The target is the phosphate-specific transport system accessory protein PhoU, from Gammaproteobacteria.

Target sequence: MDSLNLNKHISGQFNAELESIRTQVMTMGGMVEQQLSDAITAMHNQDSDLAKRVIEGDKNVNMMEVAIDEACVRIIAKRQPTASDLRLVMVISKTIAELERIGDVADKICRTALEKFSSSISRCW

Starting minibinder sequence: MSEETKEIVEELEETIESYKELNGEILEYLKKSGSGYDESFEEGYEFAERMEELVEELKEEEEE

Modelled complex:
């Protein structure tokens, strides 16, 4: 029984699962970038409808973070990763937490903008 | 800048920088492991660069 090669030679299934996680992380990165861009556009143009869409869209960012986190937990539980592979999965989990924080800021921008739109029509910050 | 905008800018700058550092950690581990996934995380730097540009726009518009 060759226990030293087990973690390296389950690479086909592990690689497929990592590839799926990679795709989701990149999708989330693009979502968050768009959310931030839209939030700034909504604030600049005083576009209440766009601001509301960003706030609603932040829910999708949060759901994606949860989904990726769950995928990371599953890969750890199923694959007995090496210390190096475990470190990789942990860094990925921290990465999506930072992306979610950026999404939360976009949400905050939009909520603040909507308050200013309704209380005293401010044309800029 | 308004106090509120200063707080938003500071949080974005901190978080984007943290994201870049974490993305770089992933890239470094992938290169050392020879796994072949390092190219996928190059896109993370592109997202970070674009977001940094958006933060600069936010700072410049406030100065008007």
């Amino acid at each position: 029984m060759d226990s030293l090669n087990l973690n390296k030679h389950i690479s086909g299934q592990f690689n497929a699962e990592l590839e799926s996680i990679r795709t989701q992380v990149m999708t989330m990165g693009g979502m968050v970038e768009q959310q931030l861009s839209d939030a700034i556009t909504a604030m600049h143009n005083q576009d209440s409808d766009l601001a509301k869409r960003v706030i609603e869209g932040d829910k999708n960012v949060n759901m994606m973070e949860v989904a990726i986190d769950e995928a990371c937990v599953r890969i750890i539980a199923k694959r007995q990763p090496t210390a190096s592979d475990l470190r990789l999965v942990m860094v990925i989990s921290k990465t999506i937490a930072e992306l979610e924080r950026i999404g939360d800021v976009a949400d905050k921008i939009c909520r603040t903008a909507l308050e200013k739109f309704s209380s005293s029509i401010s044309r800029c910050w | 800048m308004s106090e509120e905008t200063k707080e938003i800018v500071e949080e974005l700058e901190e978080t984007i920088e943290s994201y870049k550092e974490l993305n770089g950690e992933i890239l470094e581990y992938l290169k050392k492991s020879g796994s072949g996934y390092d190219e996928s995380f190059e896109e993370g730097y592109e997202f970070a660069e674009r977001m940094e540009e958006l933060v600069e726009e936010l700072k410049e518009e406030e100065e008007e």

All structures and binding outcomes here are predictions from computed models, and none was measured.

## Trial 1: E11D+I16T

With E11D+I16T, the binder was predicted to bind far worse. In its first helix, Glu11 had formed salt bridges with the target's Arg101 and Lys108, while Ile16 only grazed Ile102. The variant could not be placed reliably on PhoU. The shorter aspartate may have struggled to reach its partners, though the two substitutions were not separated.

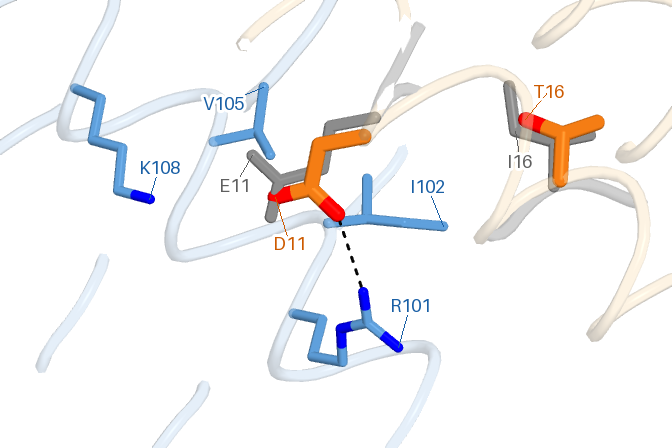
E11D+I16T near target Arg101, Ile102, Val105 and Lys108, with old side chains in gray, new ones in orange and target residues in blue. The close-ups each come from a single predicted structure, whose polar contacts are dashed; the text goes by what most predictions agree on, which may be fewer bonds.

## Trial 2: L12I+S18Y+I26Y+L54S

Predicted affinity was much lower for L12I+S18Y+I26Y+L54S, and no dependable binding arrangement emerged. Binder Ile26 had rested against the target's Leu88, Val91 and Ile92, and binder Leu54 against Leu36, Ser37 and Ile40. Tyrosine may have crowded the first patch while the small, polar serine left the second uncovered.

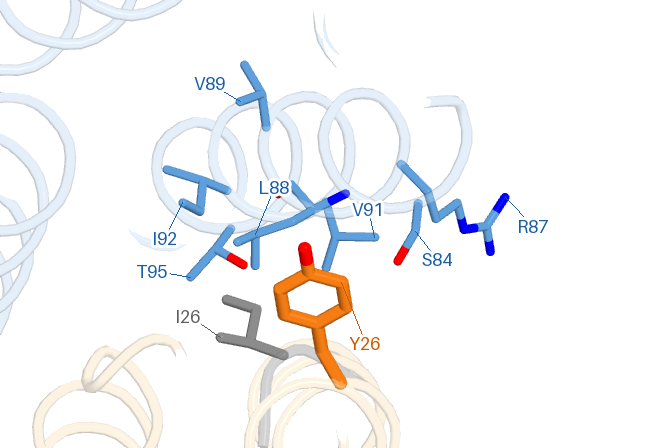
I26Y, with the variant overlaid on the parent's pose, beside target Leu88, Val91 and Ile92.

## Trial 3: L12W+L54F

The L12W+L54F variant was also predicted to bind far worse. Both leucines, one from each binder helix, had touched the target's Leu36. Larger aromatic rings might not fit together around that residue, but the model was too uncertain to show where they went.

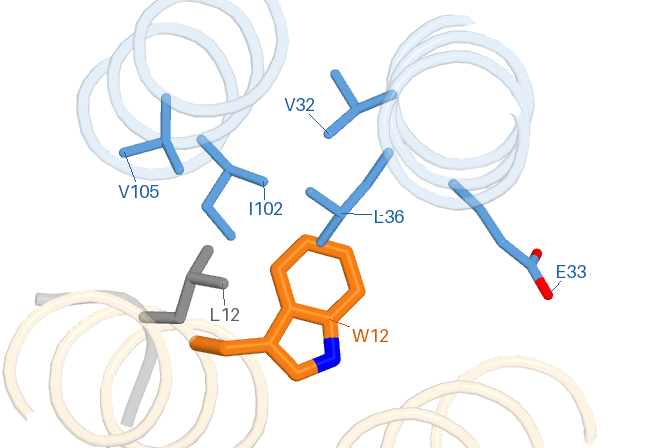
L12W near target Leu36, Ile102 and Val105.

## Trial 4: T5S+E11A+Y19F+Y29H

T5S+E11A+Y19F+Y29H lowered predicted affinity sharply and left the binder's placement unresolved. Alanine removed the charge behind binder Glu11's salt bridges. Phenylalanine took the hydroxyl from Tyr19, which had lain against target Thr95 and Leu99, and histidine replaced a tyrosine hydrogen-bonded to target Arg87. Any of these could have contributed.

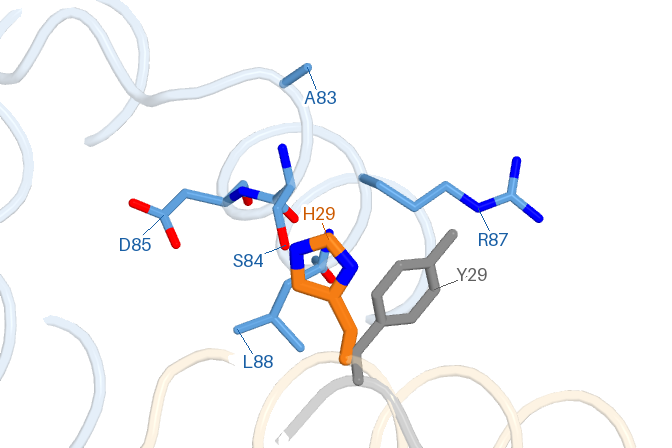
Y29H, with the variant overlaid on the parent's pose, near target Ser84, Asp85, Arg87 and Leu88.

## Trial 5: L22V+F41M

Predicted affinity was far lower with L22V+F41M. In the binder's first helix, Val22 still met target Lys94 and Thr95 but no longer reached Val91. In the second, Met41 kept target Arg22 and lost Met26. The salt bridge from binder Glu11 to Arg101 also disappeared. The smaller side chains probably covered too little of PhoU's hydrophobic surface.

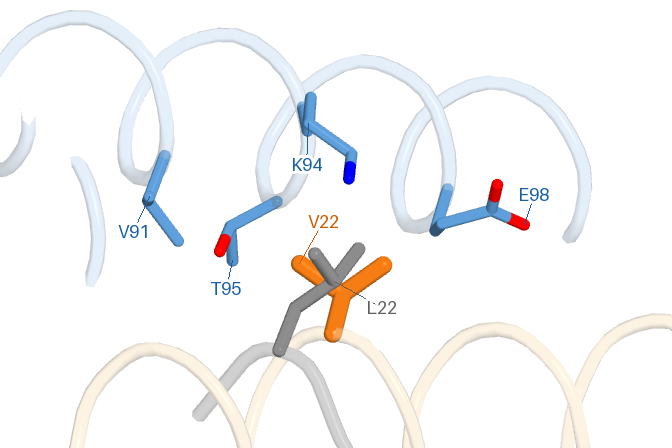
L22V beside target Val91, Lys94, Thr95 and Glu98.

## Trial 6: E4L+F47Y+L54Q+E62R

The binder carrying E4L+F47Y+L54Q+E62R was predicted to bind much worse, with no trustworthy model of the complex. Leucine could not reproduce Glu4's side-chain hydrogen bond to target Thr112, and glutamine put a polar amide where Leu54 had met target Leu36 and Ile40. As in trial 2, polarity at binder position 54 was one suspect among several.

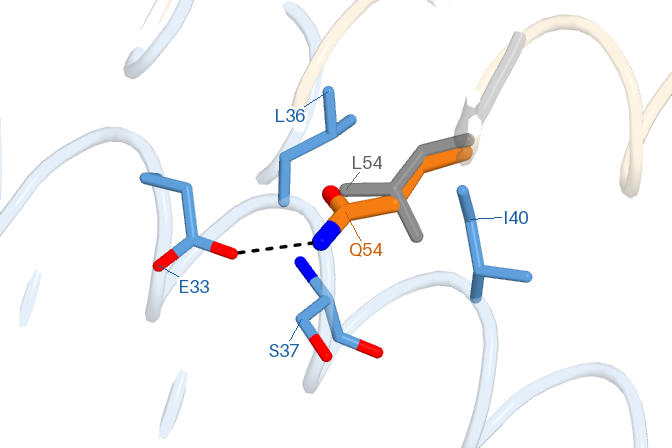
L54Q near target Glu33, Leu36, Ser37 and Ile40.

## Trial 7: L12K+I26H

L12K+I26H gave a much lower predicted affinity, and the binder shifted on the target. Leu12 had nestled against PhoU's Leu36 and Val105, whereas Lys12 found no lasting partner. Binder His26 hydrogen-bonded to target Arg22 and retained Leu88, but let go of Val91 and Ile92. Burying charged or polar groups against hydrocarbon is costly, which may explain the movement.

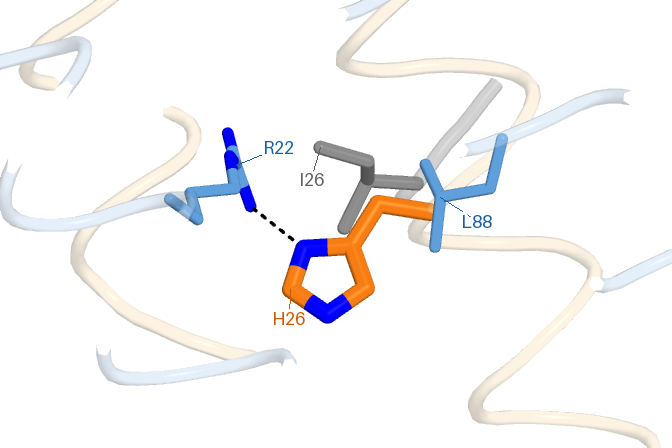
I26H, with the parent overlaid on the new pose, beside target Arg22 and Leu88.

## Trial 8: F41W+F47R

With F41W+F47R, both in the second helix, the binder was predicted to bind better, and this variant became the parent sequence. Phe47 had lain across the target's Met26, Gly29 and Gly30. Arg47 stayed against Gly29, hydrogen-bonded to its backbone and formed a salt bridge with target Glu33. Arginine plausibly suits this spot because glycine leaves the backbone accessible, with an acidic side chain one helical turn away.

Binder Trp41 contacted target Ile92, where phenylalanine had touched Arg22 and Met26, and binder Thr15 gained a hydrogen bond to Arg101. Neither substitution was tested alone, so the credit belongs to the pair.

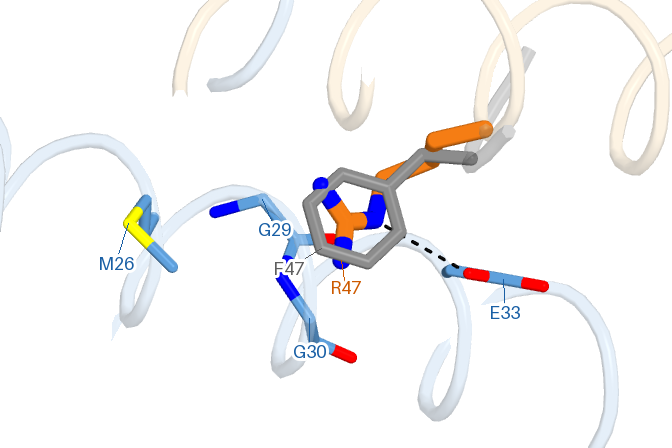
F47R beside target Met26, Gly29, Gly30 and Glu33.

## Trial 9: T5I+E61L

Compared with the new parent sequence, T5I+E61L was predicted to bind far worse. The binder adopted a different orientation, in which Ile5 met target Trp125 and Leu61 lacked the contact Glu61 had made with target His44. These local changes do not readily explain why the whole binder moved.

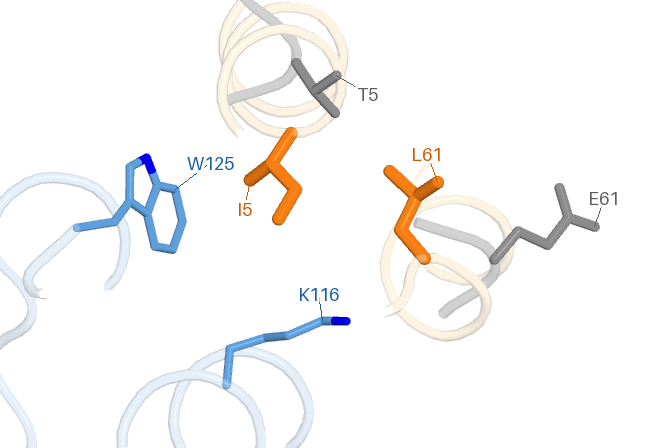
T5I+E61L, with the parent overlaid on the new pose, shown with target Lys116 and Trp125.

## Trial 10: T15L+Y37F+W41F+E43D

Predicted affinity fell with T15L+Y37F+W41F+E43D. Binder Leu15 still touched target Arg101 and Ile102, but lost threonine's hydrogen bond to Arg101 and its contact with Glu98. Phe41 went back from target Ile92 to Arg22 and Met26, while the shorter Asp43 no longer reached Met26. The result fits a useful role for Trp41 without isolating it.

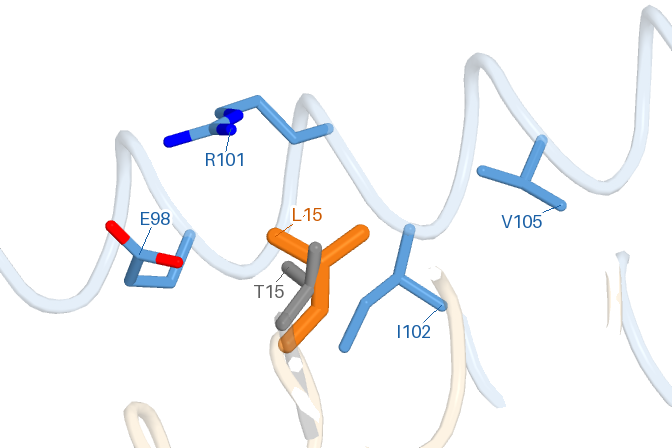
T15L near target Glu98, Arg101, Ile102 and Val105.

## Trial 11: I26Q+R47H

The I26Q+R47H variant was predicted to bind much worse. It sat differently on PhoU, and neither new residue held a consistent contact. Giving up both Ile26's hydrophobic packing around target Val91 and Arg47's salt bridge to target Glu33 probably loosened an anchor on each helix.

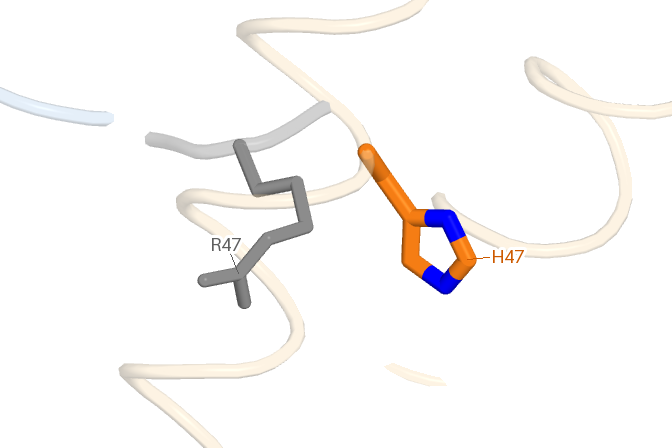
R47H, with the parent overlaid on the new pose and no target residue near enough to draw.

## Trial 12: E4D+E25F

E4D+E25F left predicted affinity about the same, and the parent sequence was retained. Binder Phe25 settled against target Arg87 and Val91, which glutamate had only brushed, but Asp4 lost the hydrogen bond to target Thr112. These gains and losses, along with others elsewhere, may have canceled out.

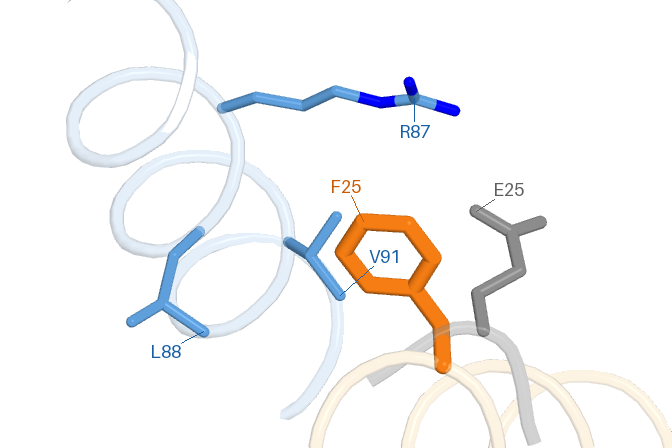
E25F beside target Arg87, Leu88 and Val91.

## Trial 13: Y19L+L22I+R47Q+R50M

The binder was predicted to bind worse after Y19L+L22I+R47Q+R50M. Its Leu19 and Ile22 kept the partners of the residues they replaced. The clearer change lay in the second helix, where Arg47 and Arg50 had both formed salt bridges with target Glu33. Gln47 and Met50 still touched PhoU, but neither could complement that negative charge, a likely contributor to the decline.

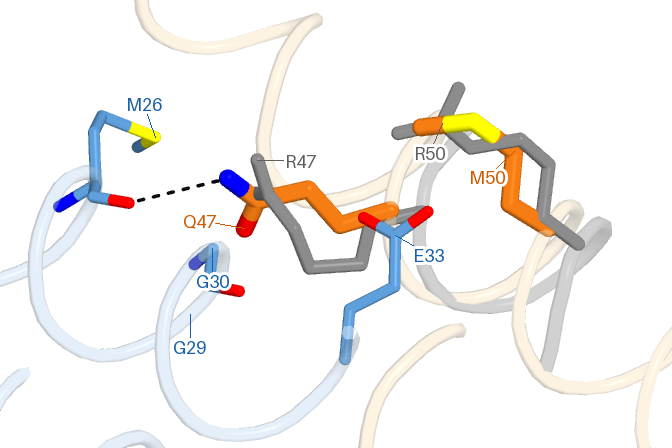
R47Q+R50M near target Met26, Gly29, Gly30 and Glu33.

## Trial 14: Y19L+E25L+S40D+R47S

Y19L+E25L+S40D+R47S likewise had a lower predicted affinity. Binder Leu19 added contacts with target Glu98 and Ile102, and Leu25 met Val91. However, Asp40 lost serine's hydrogen bond to target Arg22, and Ser47 offered target Glu33 only a hydrogen bond in place of a salt bridge. The added packing apparently did not make up for the losses.

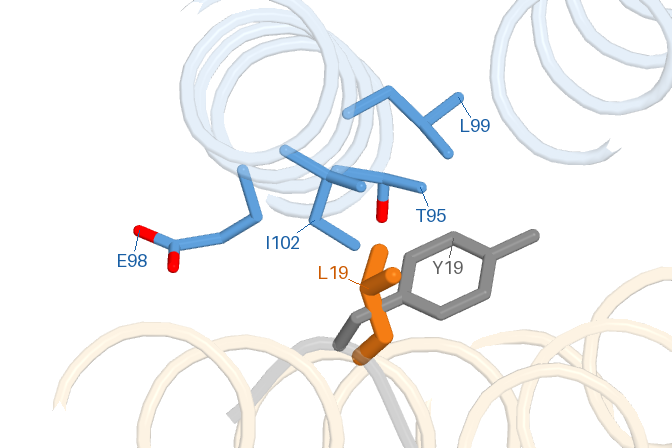
Y19L among target Thr95, Glu98, Leu99 and Ile102.

## Trial 15: E4L+I8V+Y29M+L58A

Predicted affinity was essentially unchanged by E4L+I8V+Y29M+L58A, which was not carried forward. The binder's smaller Val8 and Ala58 lost target Lys108 and Met43, respectively, but Leu4 picked up Met43. Met29 gave up tyrosine's hydrogen bond to target Asp85 and lay along Arg87, Leu88 and Val91. The ends of the interface seemed able to absorb some rearrangement.

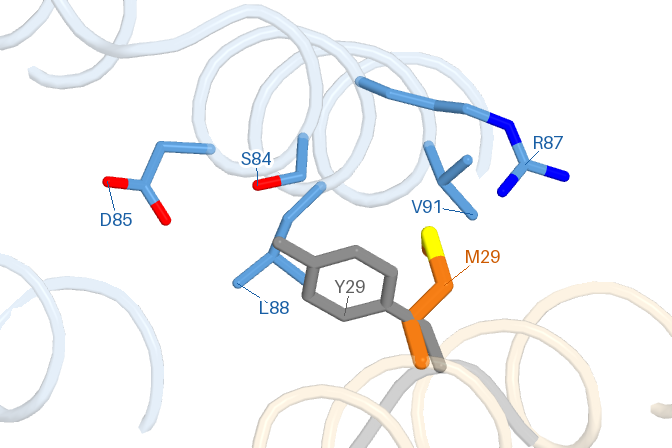
Y29M near target Asp85, Arg87, Leu88 and Val91.

## Trial 16: E11D+I26F+L30V+Y37V

The E11D+I26F+L30V+Y37V variant was predicted to bind worse. Binder Phe26 kept isoleucine's hydrophobic partners and added target Arg22, while Val30 and Val37 made no persistent contact. Asp11 held the salt bridge to target Arg101 but lost Lys108 and Val105. Together with trial 1, this suggests that glutamate's extra reach matters.

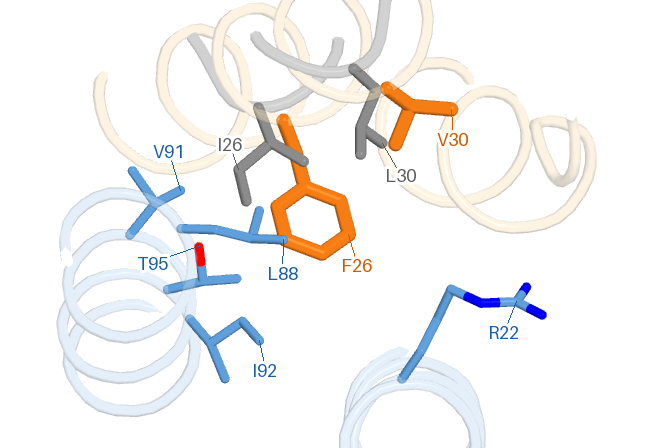
I26F+L30V near target Arg22, Leu88, Val91 and Ile92.

## Trial 17: L12F+Y19V+L22V+E25G

Predicted affinity dropped steeply with L12F+Y19V+L22V+E25G, and the binder had no reliable position. Leu12 had contacted target Leu36 and Val105, while Tyr19 and Leu22 covered the surface around target Thr95. Enlarging the first and shrinking the others may have spoiled the fit. Valine and especially glycine could also have destabilized the first helix.

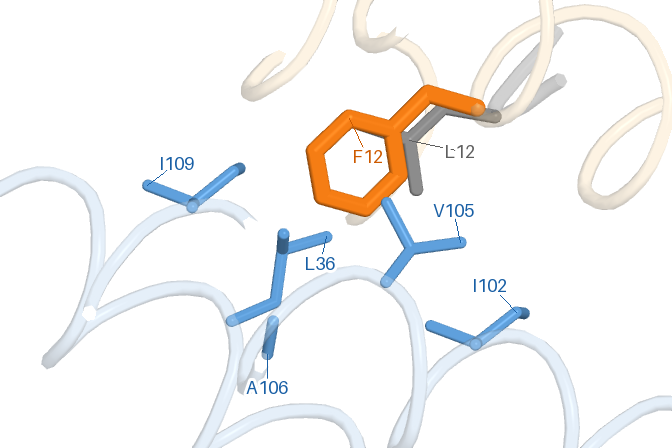
L12F near target Leu36, Ile102, Val105 and Ile109.

## Trial 18: L22F+E43A+R47M+R50Q

With L22F+E43A+R47M+R50Q, the binder was predicted to bind worse. Its Phe22 kept leucine's contacts and added target Glu98, while Ala43 hardly reached target Met26. Met47 and Gln50 stayed at the interface without the salt bridges to target Glu33. As in trial 13, neutral side chains appeared to be poor stand-ins for the arginines.

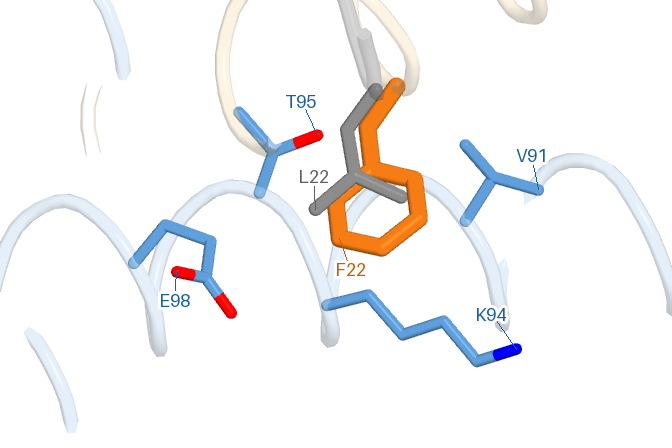
L22F beside target Val91, Lys94, Thr95 and Glu98.

## Trial 19: T15I+M51F+L58F+E61L

Predicted affinity was higher with T15I+M51F+L58F+E61L, and these substitutions were kept. Binder Phe51 preserved methionine's contacts with target Glu33, Leu36 and Ile102 and extended to Val32 and Leu99. Phe58 added target Ile109 to Ile40 and Met43. Fuller coverage of this hydrophobic surface is a plausible explanation, although no substitution was isolated.

Binder Ile15 retained threonine's packing without its hydrogen bond to target Arg101, so that bond was evidently dispensable here. Leu61 stayed against target His44, showing that E61L, also present in trial 9, could be tolerated in another combination.

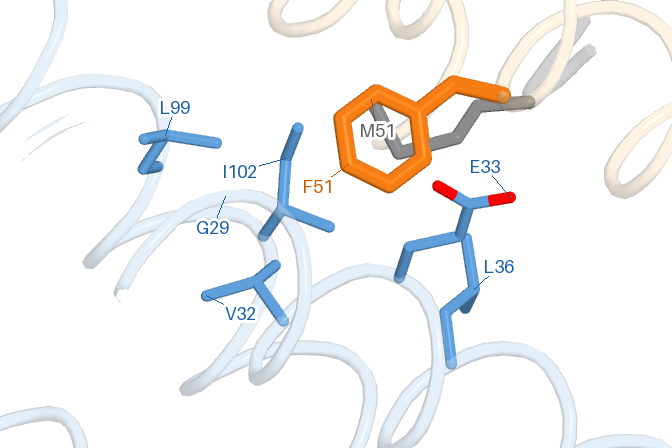
M51F among target Val32, Glu33, Leu36, Leu99 and Ile102.

## What PhoU wants from a binder

The best design overall came from trial 19. It carried T15I+F41W+F47R+M51F+L58F+E61L and was predicted to bind better than the starting minibinder, with a confidently modeled interface.

Final sequence: MSEETKEIVEELEEIIESYKELNGEILEYLKKSGSGYDESWEEGYERAERFEELVEEFKELEEE

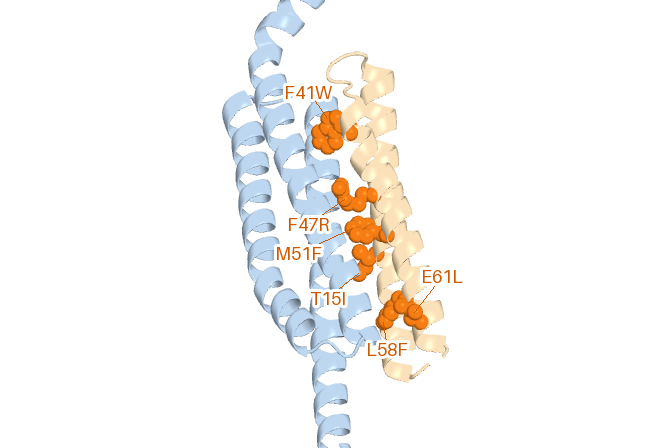
The final complex, with PhoU in pale blue, the binder in pale orange and side chains that differ from the start as orange spheres.

The predictions favor a closely fitted hydrophobic face spread over both binder helices. On the first, that means aliphatic Leu12 against target Leu36 and Val105, Ile15 against Ile102, and Leu22 and Ile26 around Val91, with Tyr19 covering Thr95 and Leu99. On the second, they favor Leu54 against target Leu36 and aromatic rings at positions 41, 51 and 58, which reach target Ile92, Leu99 and Ile109, respectively.

Around that face, the predictions favor long side chains of complementary charge: binder Glu11 near target Lys108, and binder Arg47 and Arg50 at target Glu33. They disfavor combinations that neutralize those arginines, shorten Glu11, shrink Leu22, put polar residues at binder positions 12, 26 or 54, or place an aromatic ring at position 12. Because every trial combined substitutions, each of these single-position preferences remains an inference.